# Shaping a nanobody to a nucleotidyltransferase surface

The target is a bacterial polymerase nucleotidyl transferase domain-containing protein, possibly one domain of a longer chain. The binder is a nanobody, a single antibody domain that reaches its target mainly through three loops, CDR1 to CDR3. Residues are numbered sequentially along each chain as shown, not by an antibody scheme.

Target sequence: MDKYKIISILRDNISFIKNKYGISKIGIFGSYSKNTQTDNSDIDLIIKFEKPIGLKYFELIDFLEEKLGKNVDVITEKGLEQIRIKSVSDSIRNEITYV

Starting binder sequence: QVQLQESGGGSVQAGGSLKLSCAASGRTFSDLTVGWFRQAPGQDREFVATISVKGYANYADSVKGRFTISRDNAKNTGYLQMNSLKPEDTAVYYCAAWSRRYTPTEKGLVYWGQGTQVTVSS

Here is the predicted structure of the unmutated complex.
């Protein structure tokens, strides 16, 4: 599992994810985006919601983990904006690859 | 098994603040994502905020900039600091915690608290 494979899986499912869960963007960051991952690394995803989400939030996370075969850690664009330590938020922004 | 108990709800005037707590009983809290959801009368339960195992905080658009989620794993407690409260924030607030899909200890379960009422008057 590498960056290219993750992007391919997400791209294959992007219309379903956008329509069912109301997201406008999804991207990867972290170790998989930098190609520094190990077999035990979680996949770091950034998501932007277009619409409020309810209990489908859990379905979305579980769907992503099932399709990718690995645990994911999700940050939203709103969550990224609220990171207090600027160097952390800048690092994440520099690592993002959107699908 | 994880049991969640919310506290810190109550009545406050618009512009006020409240801090909700979610106390967990269990040994696996640090491996769980923690979140807050809310439900107003006649509405579906709405996502408010989550904090991941790595500490990534996520927020609904309606509360961004006003609410801050945090966690203290040593105390098995999650928190939701709610500032600049509006009448539209009136709801029962539920704490949730869940494991990631690929975990050695627990799989796929969502644990809910019983809810705490927040009422914001104009």
């Amino acid at each position: 599992m590498d960056k290219y494979k993750i992007i391919s899986i997400l791209r294959d499912n992007i219309s379903f994810i956008k329509n069912k869960y109301g997201i406008s963007k999804i991207g990867i960051f972290g170790s998989y985006s930098k190609n520094t991952q190990t077999d035990n690394s979680d996949i770091d995803l950034i998501i932007k919601f277009e619409k409020p989400i309810g209990l489908k939030y859990f379905e979305l996370i579980d769907f992503l983990e099932e399709k990718l075969g690995k645990n994911v850690d999700v940050i939203t664009e709103k969550g990224l904006e609220q990171i207090r330590i600027k160097s952390v938020s800048d690092s994440i922004r520099n690592e993002i690859t959107y699908v | 098994q994880v049991q969640l108990q919310e506290s810190g709800g109550g009545s406050v005037q618009a512009g006020g603040s409240l801090k909700l707590s979610c106390a967990a009983s269990g040994r696996t809290f640090s491996d769980l994502t923690v979140g807050w959801f809310r439900q107003a009368p006649g509405q579906d339960r709405e996502f408010v905020a989550t904090i991941s195992v790595k500490g990534y905080a996520n927020y609904a658009d309606s509360v961004k900039g006003r609410f801050t989620i945090s966690r203290d794993n040593a105390k098995n407690t999650g928190y939701l600091q709610m500032n600049s409260l509006k009448p539209e924030d009136t709801a029962v607030y539920y704490c949730a915690a869940w494991s990631r899909r690929y975990t050695p200890t627990e799989k796929g379960l969502v644990y809910w608290g019983q809810g705490t009422q927040v009422t914001v008057s104009s």

Every structure and every ranking here came out of a computer model's view of the interface; nothing was measured at the bench.

## The site

The target offered three kinds of surface. Its greasy patch included L55, F58 and I61. Beside it ran a strand from D73 to T76, with D44 nearby. Further along lay a helix end and loop, where the acidic residues D62, E65 and E66 gave way to G69, K70 and N71.

In the starting pose, the binder's CDR2 lay along the strand: Y56 rested on F29, D73, V74 and I75, while N58 hydrogen-bonded to the backbone of V74 and T76. CDR3 covered the rest, with W98 on F58, and R100, R101 and Y102 around the acidic helix and N71. Each mutant below was judged against the incumbent, the best design at that point.

## The CDR3 tip and the CDR2 rim

The first mutant carried Y102N. It was predicted to grip the target less tightly than the incumbent, so the starting design stayed. Y102 had lain across the target's E65, G69, K70 and N71, its side chain hydrogen-bonding to the backbone of E65 and its own backbone to N71. N102 kept only the N71 bond, and the salt bridges from R100 to D42 and R101 to D62 also disappeared. The likely reason is size: asparagine has no ring to cover that surface.

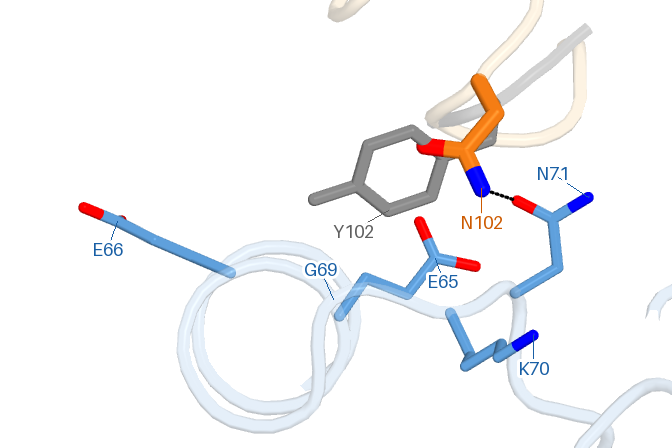
Y102N near target residues E65, E66, G69, K70 and N71, with the old side chain in gray, the new one in orange and the target in blue. Here and below, any dashes link polar atoms that lie close in one sampled model; the description keeps to bonds found in a majority of the models.

The next mutant carried A57S, in CDR2. With it in place, the target was predicted to be engaged as well as by the incumbent, which was kept. A57 had made only slight contact with the target's I75 and G79, and S57 grazed G79 alone. A small side chain replaced another small one at the rim, so little was probably at stake.

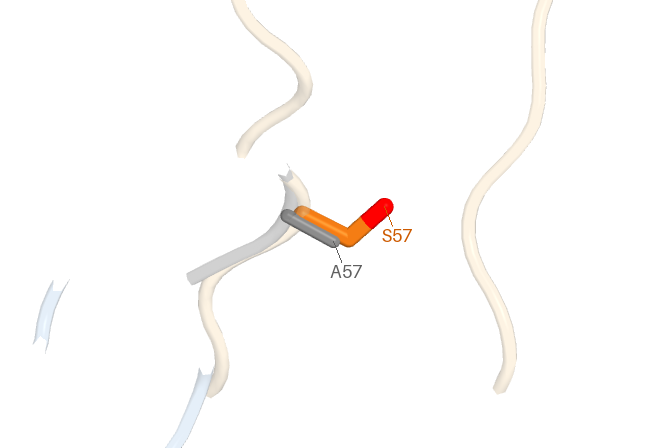
A57S in CDR2, where no target residue is close enough to be drawn.

A double mutant followed, R101P with Y102W. Its predicted effect on binding, judged against the incumbent, was a reduction, and it was dropped. R101 had formed a salt bridge with the target's D62 and backbone hydrogen bonds to E65 and N71. The model could not place either new residue reliably, so there were no new contacts to read. Proline cannot carry arginine's charge, which may have contributed, but the two mutations were not separated.

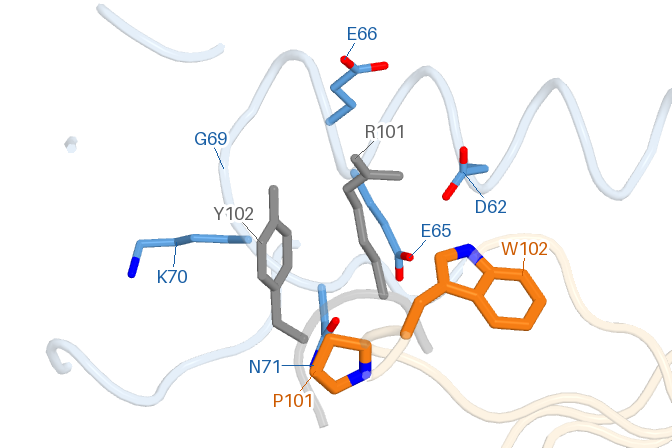
R101P and Y102W laid onto the earlier design's pose, near target residues D62, E65, E66, G69, K70 and N71.

Y102D returned to the same CDR3 position alone. This mutant was predicted to grip the target less tightly, and the incumbent stayed. Again the new residue had no dependable placement, so the tyrosine's contacts with E65, G69, K70 and N71 could not be compared with new ones. A plausible inference is charge: aspartate is negative, and the target's E65 and E66 are negative too.

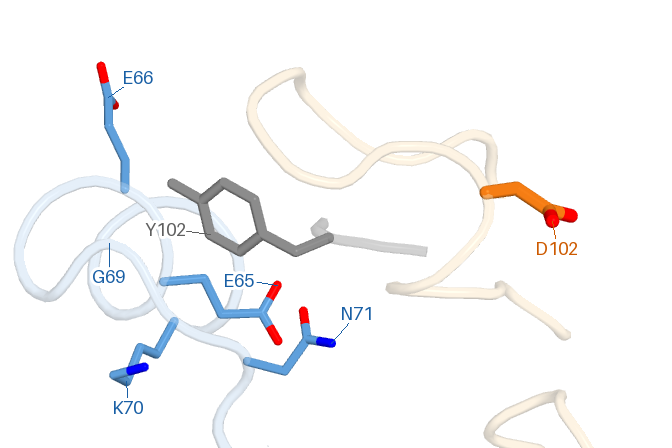
Y102D laid onto the earlier design's pose, near target residues E65, E66, G69, K70 and N71.

The next mutant paired A57P in CDR2 with A96V at the base of CDR3. With both in place, the target was predicted to be engaged about as well as by the incumbent, which remained. P57 still only brushed the target, reaching I75, G79 and I83. V96 settled more firmly on F58 than A96 had. That added greasy contact brought no visible gain, though the pair cannot show whether one change offset the other.

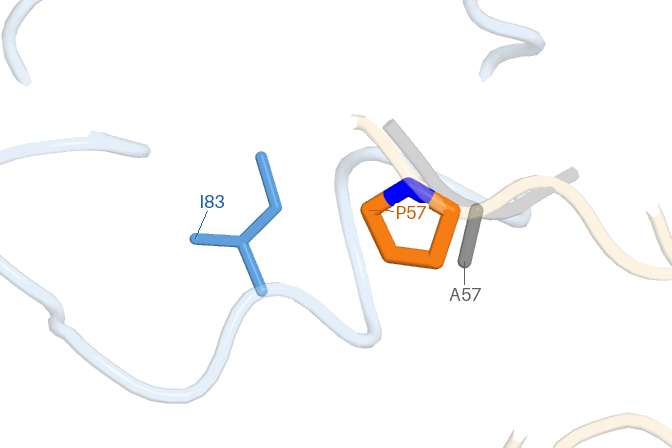
A57P at the rim of CDR2, near target residue I83.

Another CDR2 pair was Y56W with Y59G. Its predicted effect on binding, judged against the incumbent, was neutral, so neither mutation was carried forward. W56 kept contact with the target's F29, D73 and I75, gave up V74, and reached I83 and I92. G59 lost the contact Y59 had made with Q82. One aromatic ring replaced another at 56, which may be why the strand stayed covered.

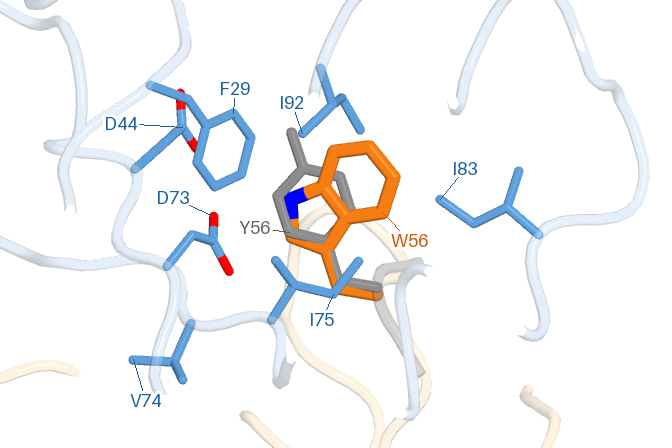
Y56W over target residues F29, D44, D73, V74, I75, I83 and I92.

## Position 98, over the greasy patch

W98L changed a single CDR3 residue facing the target's F58. This mutant was predicted to grip the target far more tightly, and it became the new incumbent. W98 had rested on F58 only; L98 touched both F58 and I61, and the neighboring A96 now met F58 as well. Some contacts were lost elsewhere, including the hydrogen bond from T50 to Y57. The inference is that a smaller, still greasy side chain suited this patch better than the bulky tryptophan.

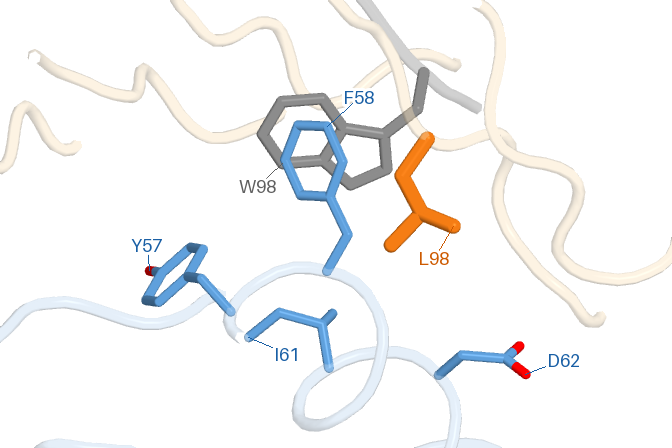
W98L against target residues Y57, F58, I61 and D62.

## CDR1, CDR2 and the strand

Built on L98, the next mutant combined G35Y in CDR1 with V53Y in CDR2. With both in place, the target was predicted to be engaged far worse than by the incumbent, which stayed. Y35 covered the target's Y57 and F58, where G35 had scarcely reached F58. Y53 gained a hydrogen bond to D42 but lost V53's backbone bond to D73, and K54 lost its own backbone bond there. Two large side chains in place of smaller ones may have disturbed the fit, though which did more is unknown.

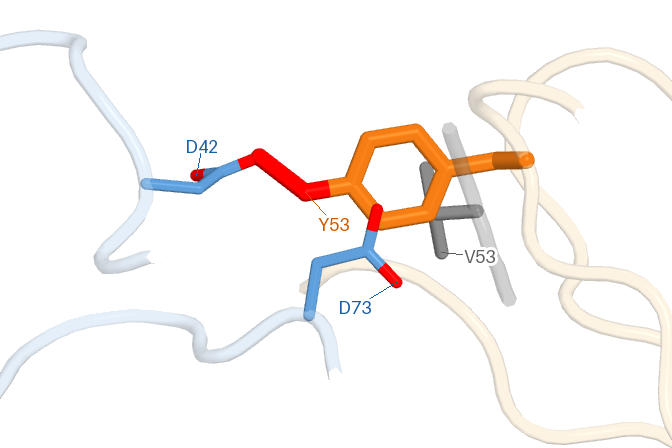
V53Y near target residues D42 and D73.

Y56V came together with A57V. The pair's predicted effect on binding, judged against the incumbent, was a large reduction, and it was rejected. Y56 had spanned F29, D73, V74 and I75; V56 kept only I75. V57 still made only light contact, with G79 and Q82. K54 gained a salt bridge with the target's D42 but lost its backbone bond to D73. The shrunken contact at 56 is the likelier cause, since valine has no ring, but the pair leaves that unproven.

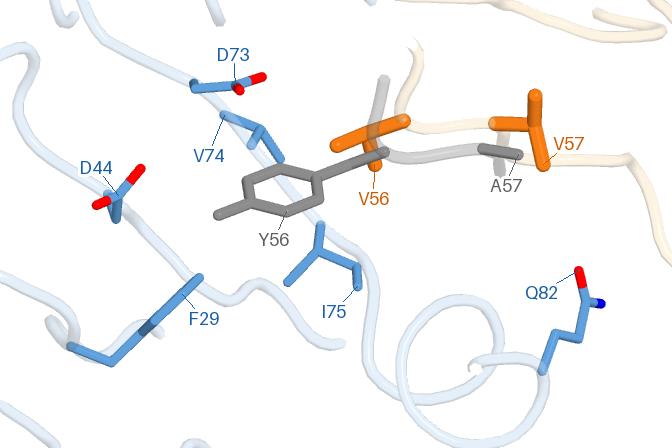
Y56V and A57V near target residues F29, D44, D73, V74, I75 and Q82.

The next pair was Y56R with N58Y. This mutant was predicted to grip the target less tightly, and the incumbent held. R56 formed salt bridges with the target's D44 and D73 and kept F29, but left V74 and I75. Y58 leaned on F49, Y57 and T76, without N58's hydrogen bonds to T76 and the backbone of V74. Perhaps the new charge pairs did not repay the lost greasy contact and hydrogen bonds; the two mutations cannot be judged apart.

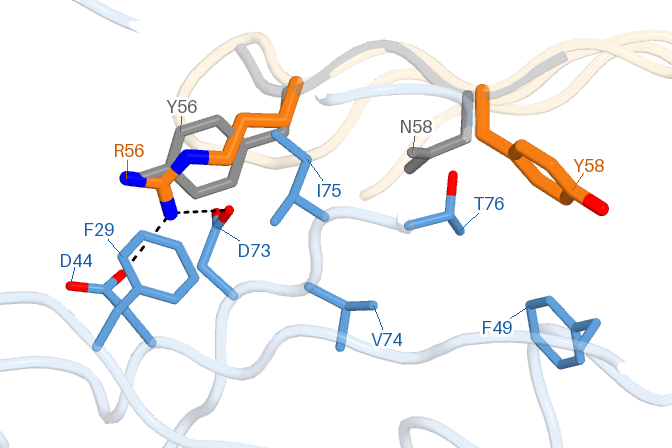
Y56R and N58Y near target residues F29, D44, F49, D73, V74, I75 and T76.

S52A in CDR2 was tried with A96R in CDR3. With both in place, the target was predicted to be engaged about as well as by the incumbent, which was kept. A52 lost S52's hydrogen bond to D73 while still touching that residue. R96 stayed on F58 and its side chain bonded to the backbone of L55. A loss at one position and a gain at the other may have balanced, but only separate mutants could show it.

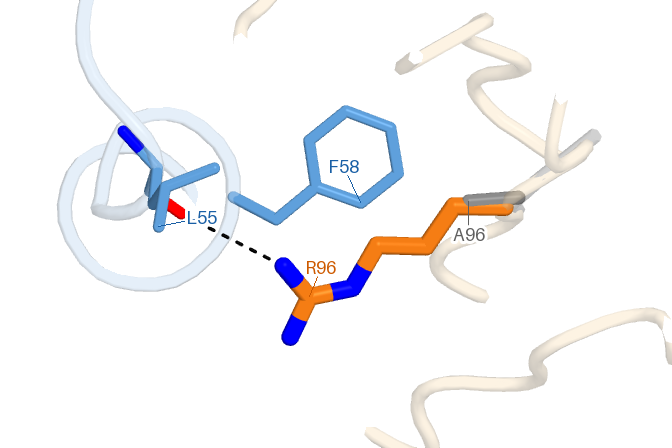
A96R near target residues L55 and F58.

## The CDR3 arm, from 100 to 107

R100N and Y102S were introduced together. Their predicted effect on binding, judged against the incumbent, was an improvement, and both were carried forward. N100 still rested on the target's N71 but lost R100's salt bridge with D42. S102 gave up the tyrosine's broad contact and kept a hydrogen bond to N71. R101 left D62 and E66, and its side chain bonded instead to the backbone of G69. With so much lost, the contacts do not explain the gain, nor which mutation supplied it.

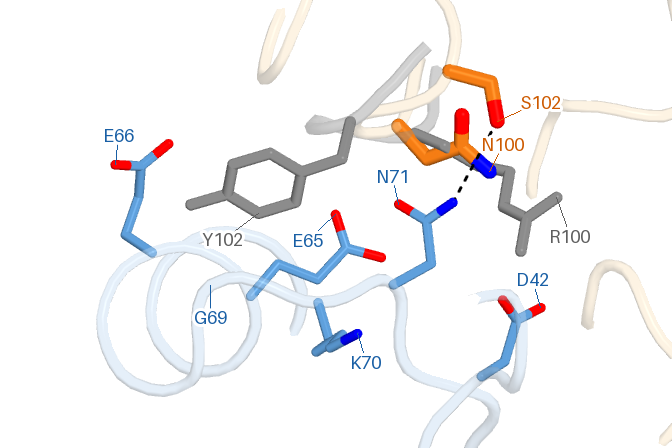
R100N and Y102S near target residues D42, E65, E66, G69, K70 and N71.

K107E reversed a charge further along CDR3. This mutant was predicted to grip the target less tightly, so the incumbent remained. K107 had formed salt bridges with the target's D62, E65 and E66; E107 only grazed D62. R101 recovered a salt bridge with D62, but lost its contact with G69. The natural inference is repulsion, because a negative side chain replaced a positive one in front of three acidic residues.

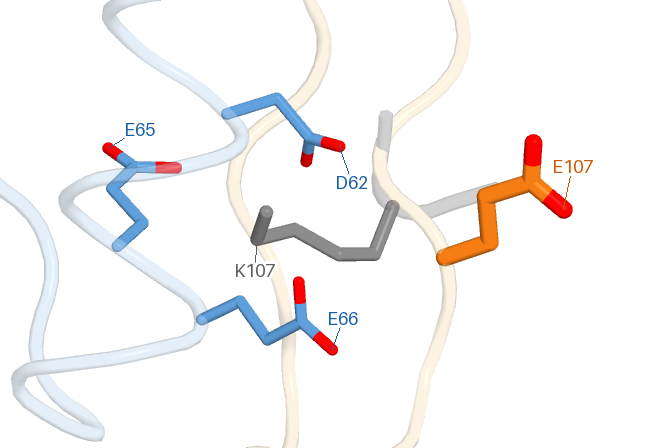
K107E facing target residues D62, E65 and E66.

V53A in CDR2 was paired with N100Y in CDR3. With both in place, the target was predicted to be engaged far worse than by the incumbent, which stayed. A53 kept the backbone bond to D73. Y100 spread over E65, K70 and N71, while R101 lost its contacts with G69 and K70. The larger ring at 100 may have crowded R101 out, although V53A cannot be cleared of blame.

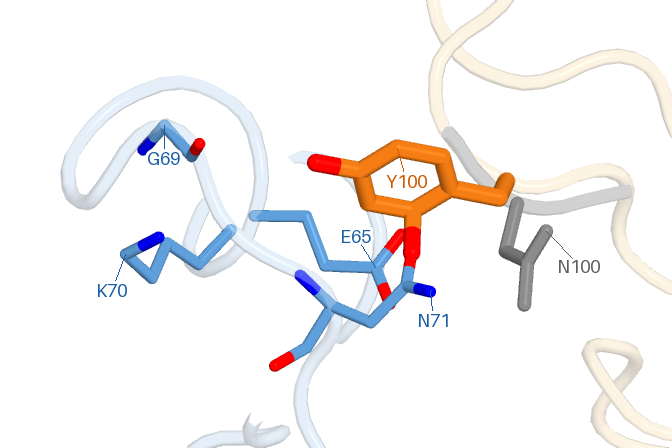
N100Y near target residues E65, G69, K70 and N71.

## The greasy patch and its neighbors

L98F placed an aromatic ring at position 98. Its predicted effect on binding, judged against the incumbent, was a large reduction, and L98 was retained. F98 still touched the target's F58 and I61, and added D62. Around it, T33 lost F58, F47 lost I53 and S52 lost its contact with D73. The ring's greater bulk may have unsettled these neighbors, since its own contacts looked sound.

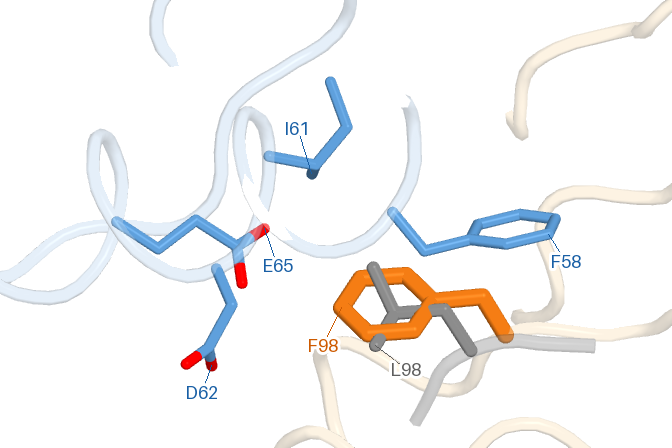
L98F near target residues F58, I61, D62 and E65.

T33Y in CDR1 was combined with N58V in CDR2. This mutant was predicted to grip the target far less tightly, and the incumbent stayed. Y33 reached F58 and I61 and bonded to the backbone of V72 and V74. V58 touched Y57, I75 and T76 but lost N58's hydrogen bonds to T76 and the backbone of V74. Valine's side chain cannot hydrogen-bond, a likely part of the cost, though T33Y may share it.

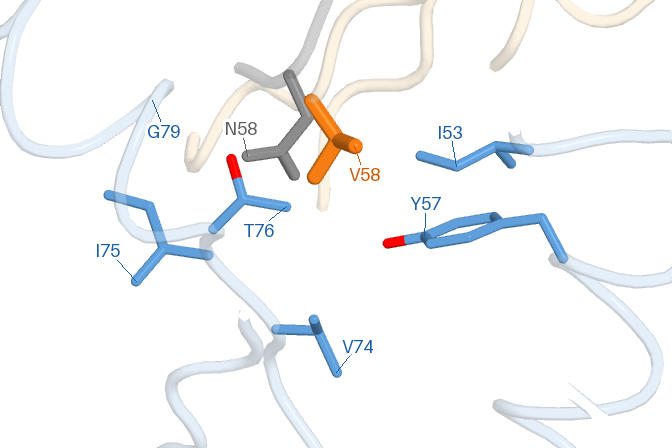
N58V near target residues I53, Y57, V74, I75, T76 and G79.

N100L and S102T changed two neighbors in CDR3. With both in place, the target was predicted to be engaged far worse than by the incumbent, which was kept. L100 still rested on N71, but T102 had no steady contact where S102 had hydrogen-bonded to N71. R101 regained D62 and E66 while losing G69 and K70. Exchanging polar asparagine for greasy leucine beside polar N71 may have hurt, but the pair was not split.

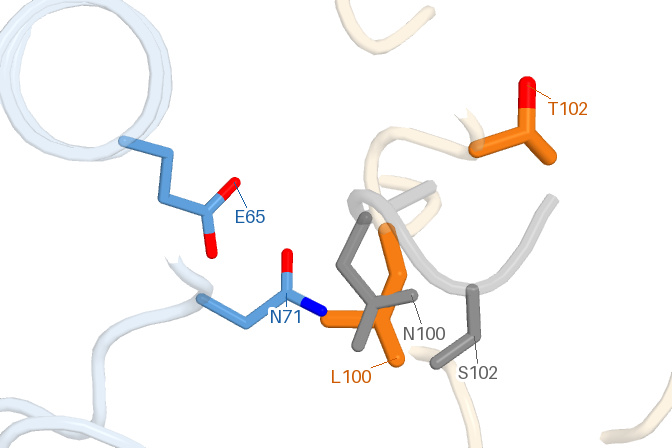
N100L and S102T near target residues E65 and N71.

L98W restored tryptophan at 98, now beside N100 and S102. Its predicted effect on binding, judged against the incumbent, was a large reduction, and L98 stayed. The model gave W98 no trustworthy position, so its contacts cannot be compared with those L98 made to F58 and I61. Excess bulk remains a reasonable inference, consistent with the other aromatic residues tried here.

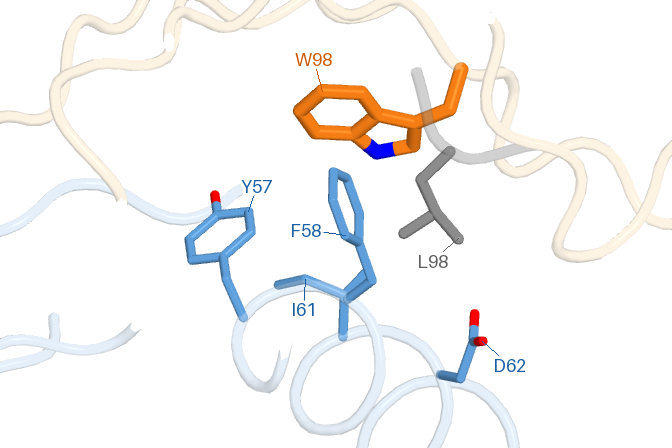
L98W near target residues Y57, F58, I61 and D62.

The last mutant joined L98R to S102T. It was predicted to grip the target far less tightly, leaving the incumbent in place. R98 touched F58 and I61 and formed salt bridges with D62 and E65, yet T102 lost S102's bond to N71. T33, F47 and S52 also lost contacts. The new charge pairs evidently did not compensate in the model; placing a long, charged side chain on a greasy patch may be why.

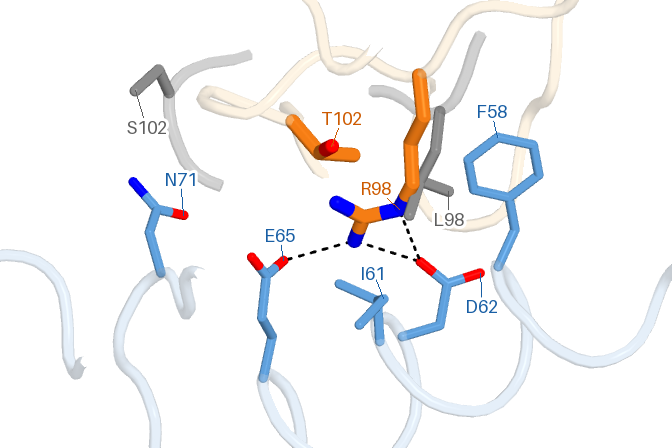
L98R and S102T near target residues F58, I61, D62, E65 and N71.

## The design that remained

The overall best was the starting nanobody with W98L, R100N and Y102S, predicted to bind far better than the start.

Final binder sequence: QVQLQESGGGSVQAGGSLKLSCAASGRTFSDLTVGWFRQAPGQDREFVATISVKGYANYADSVKGRFTISRDNAKNTGYLQMNSLKPEDTAVYYCAALSNRSTPTEKGLVYWGQGTQVTVSS

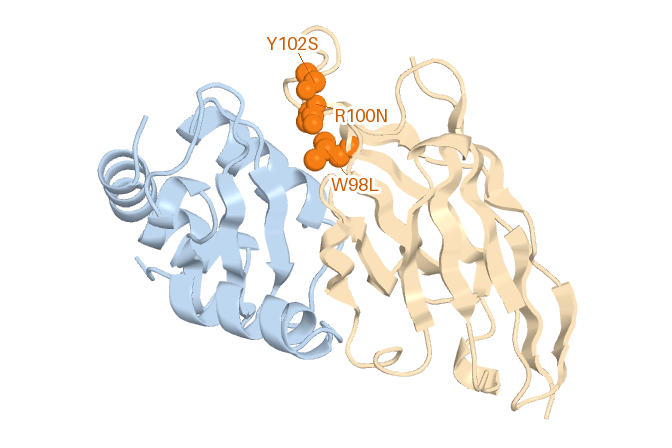
The whole final complex, with the target in pale blue, the binder in pale orange, and the side chains that differ from the start as orange spheres.

## What this target wants from a binder

At the greasy patch, the predictions favor a compact, uncharged side chain at position 98. Leucine touched F58 and I61 and outranked tryptophan and phenylalanine, each tested alone; arginine also lost, though alongside S102T. Extra contacts or salt bridges there did not guarantee a better ranking.

Along the strand, they favor an aromatic residue at 56, over F29, D73 and I75. Tryptophan was tolerated with Y59G, while valine and arginine fell in losing pairs. At 58, asparagine's hydrogen bonds to V74 and T76 look worth keeping, since tyrosine and valine both sat in losing pairs. Position 57 tolerated serine, and proline in a neutral pair, so it seems a poor place to seek gains.

On the CDR3 arm, the clearest need is a positive charge at 107, facing D62, E65 and E66; glutamate there should be avoided. Small polar residues at 100 and 102, near N71, were favored together once L98 was present. That lesson depends on context: Y102N alone ranked worse in the original design. Tyrosine or leucine at 100 and threonine at 102 appeared only in losing pairs, so they deserve caution rather than a firm ban.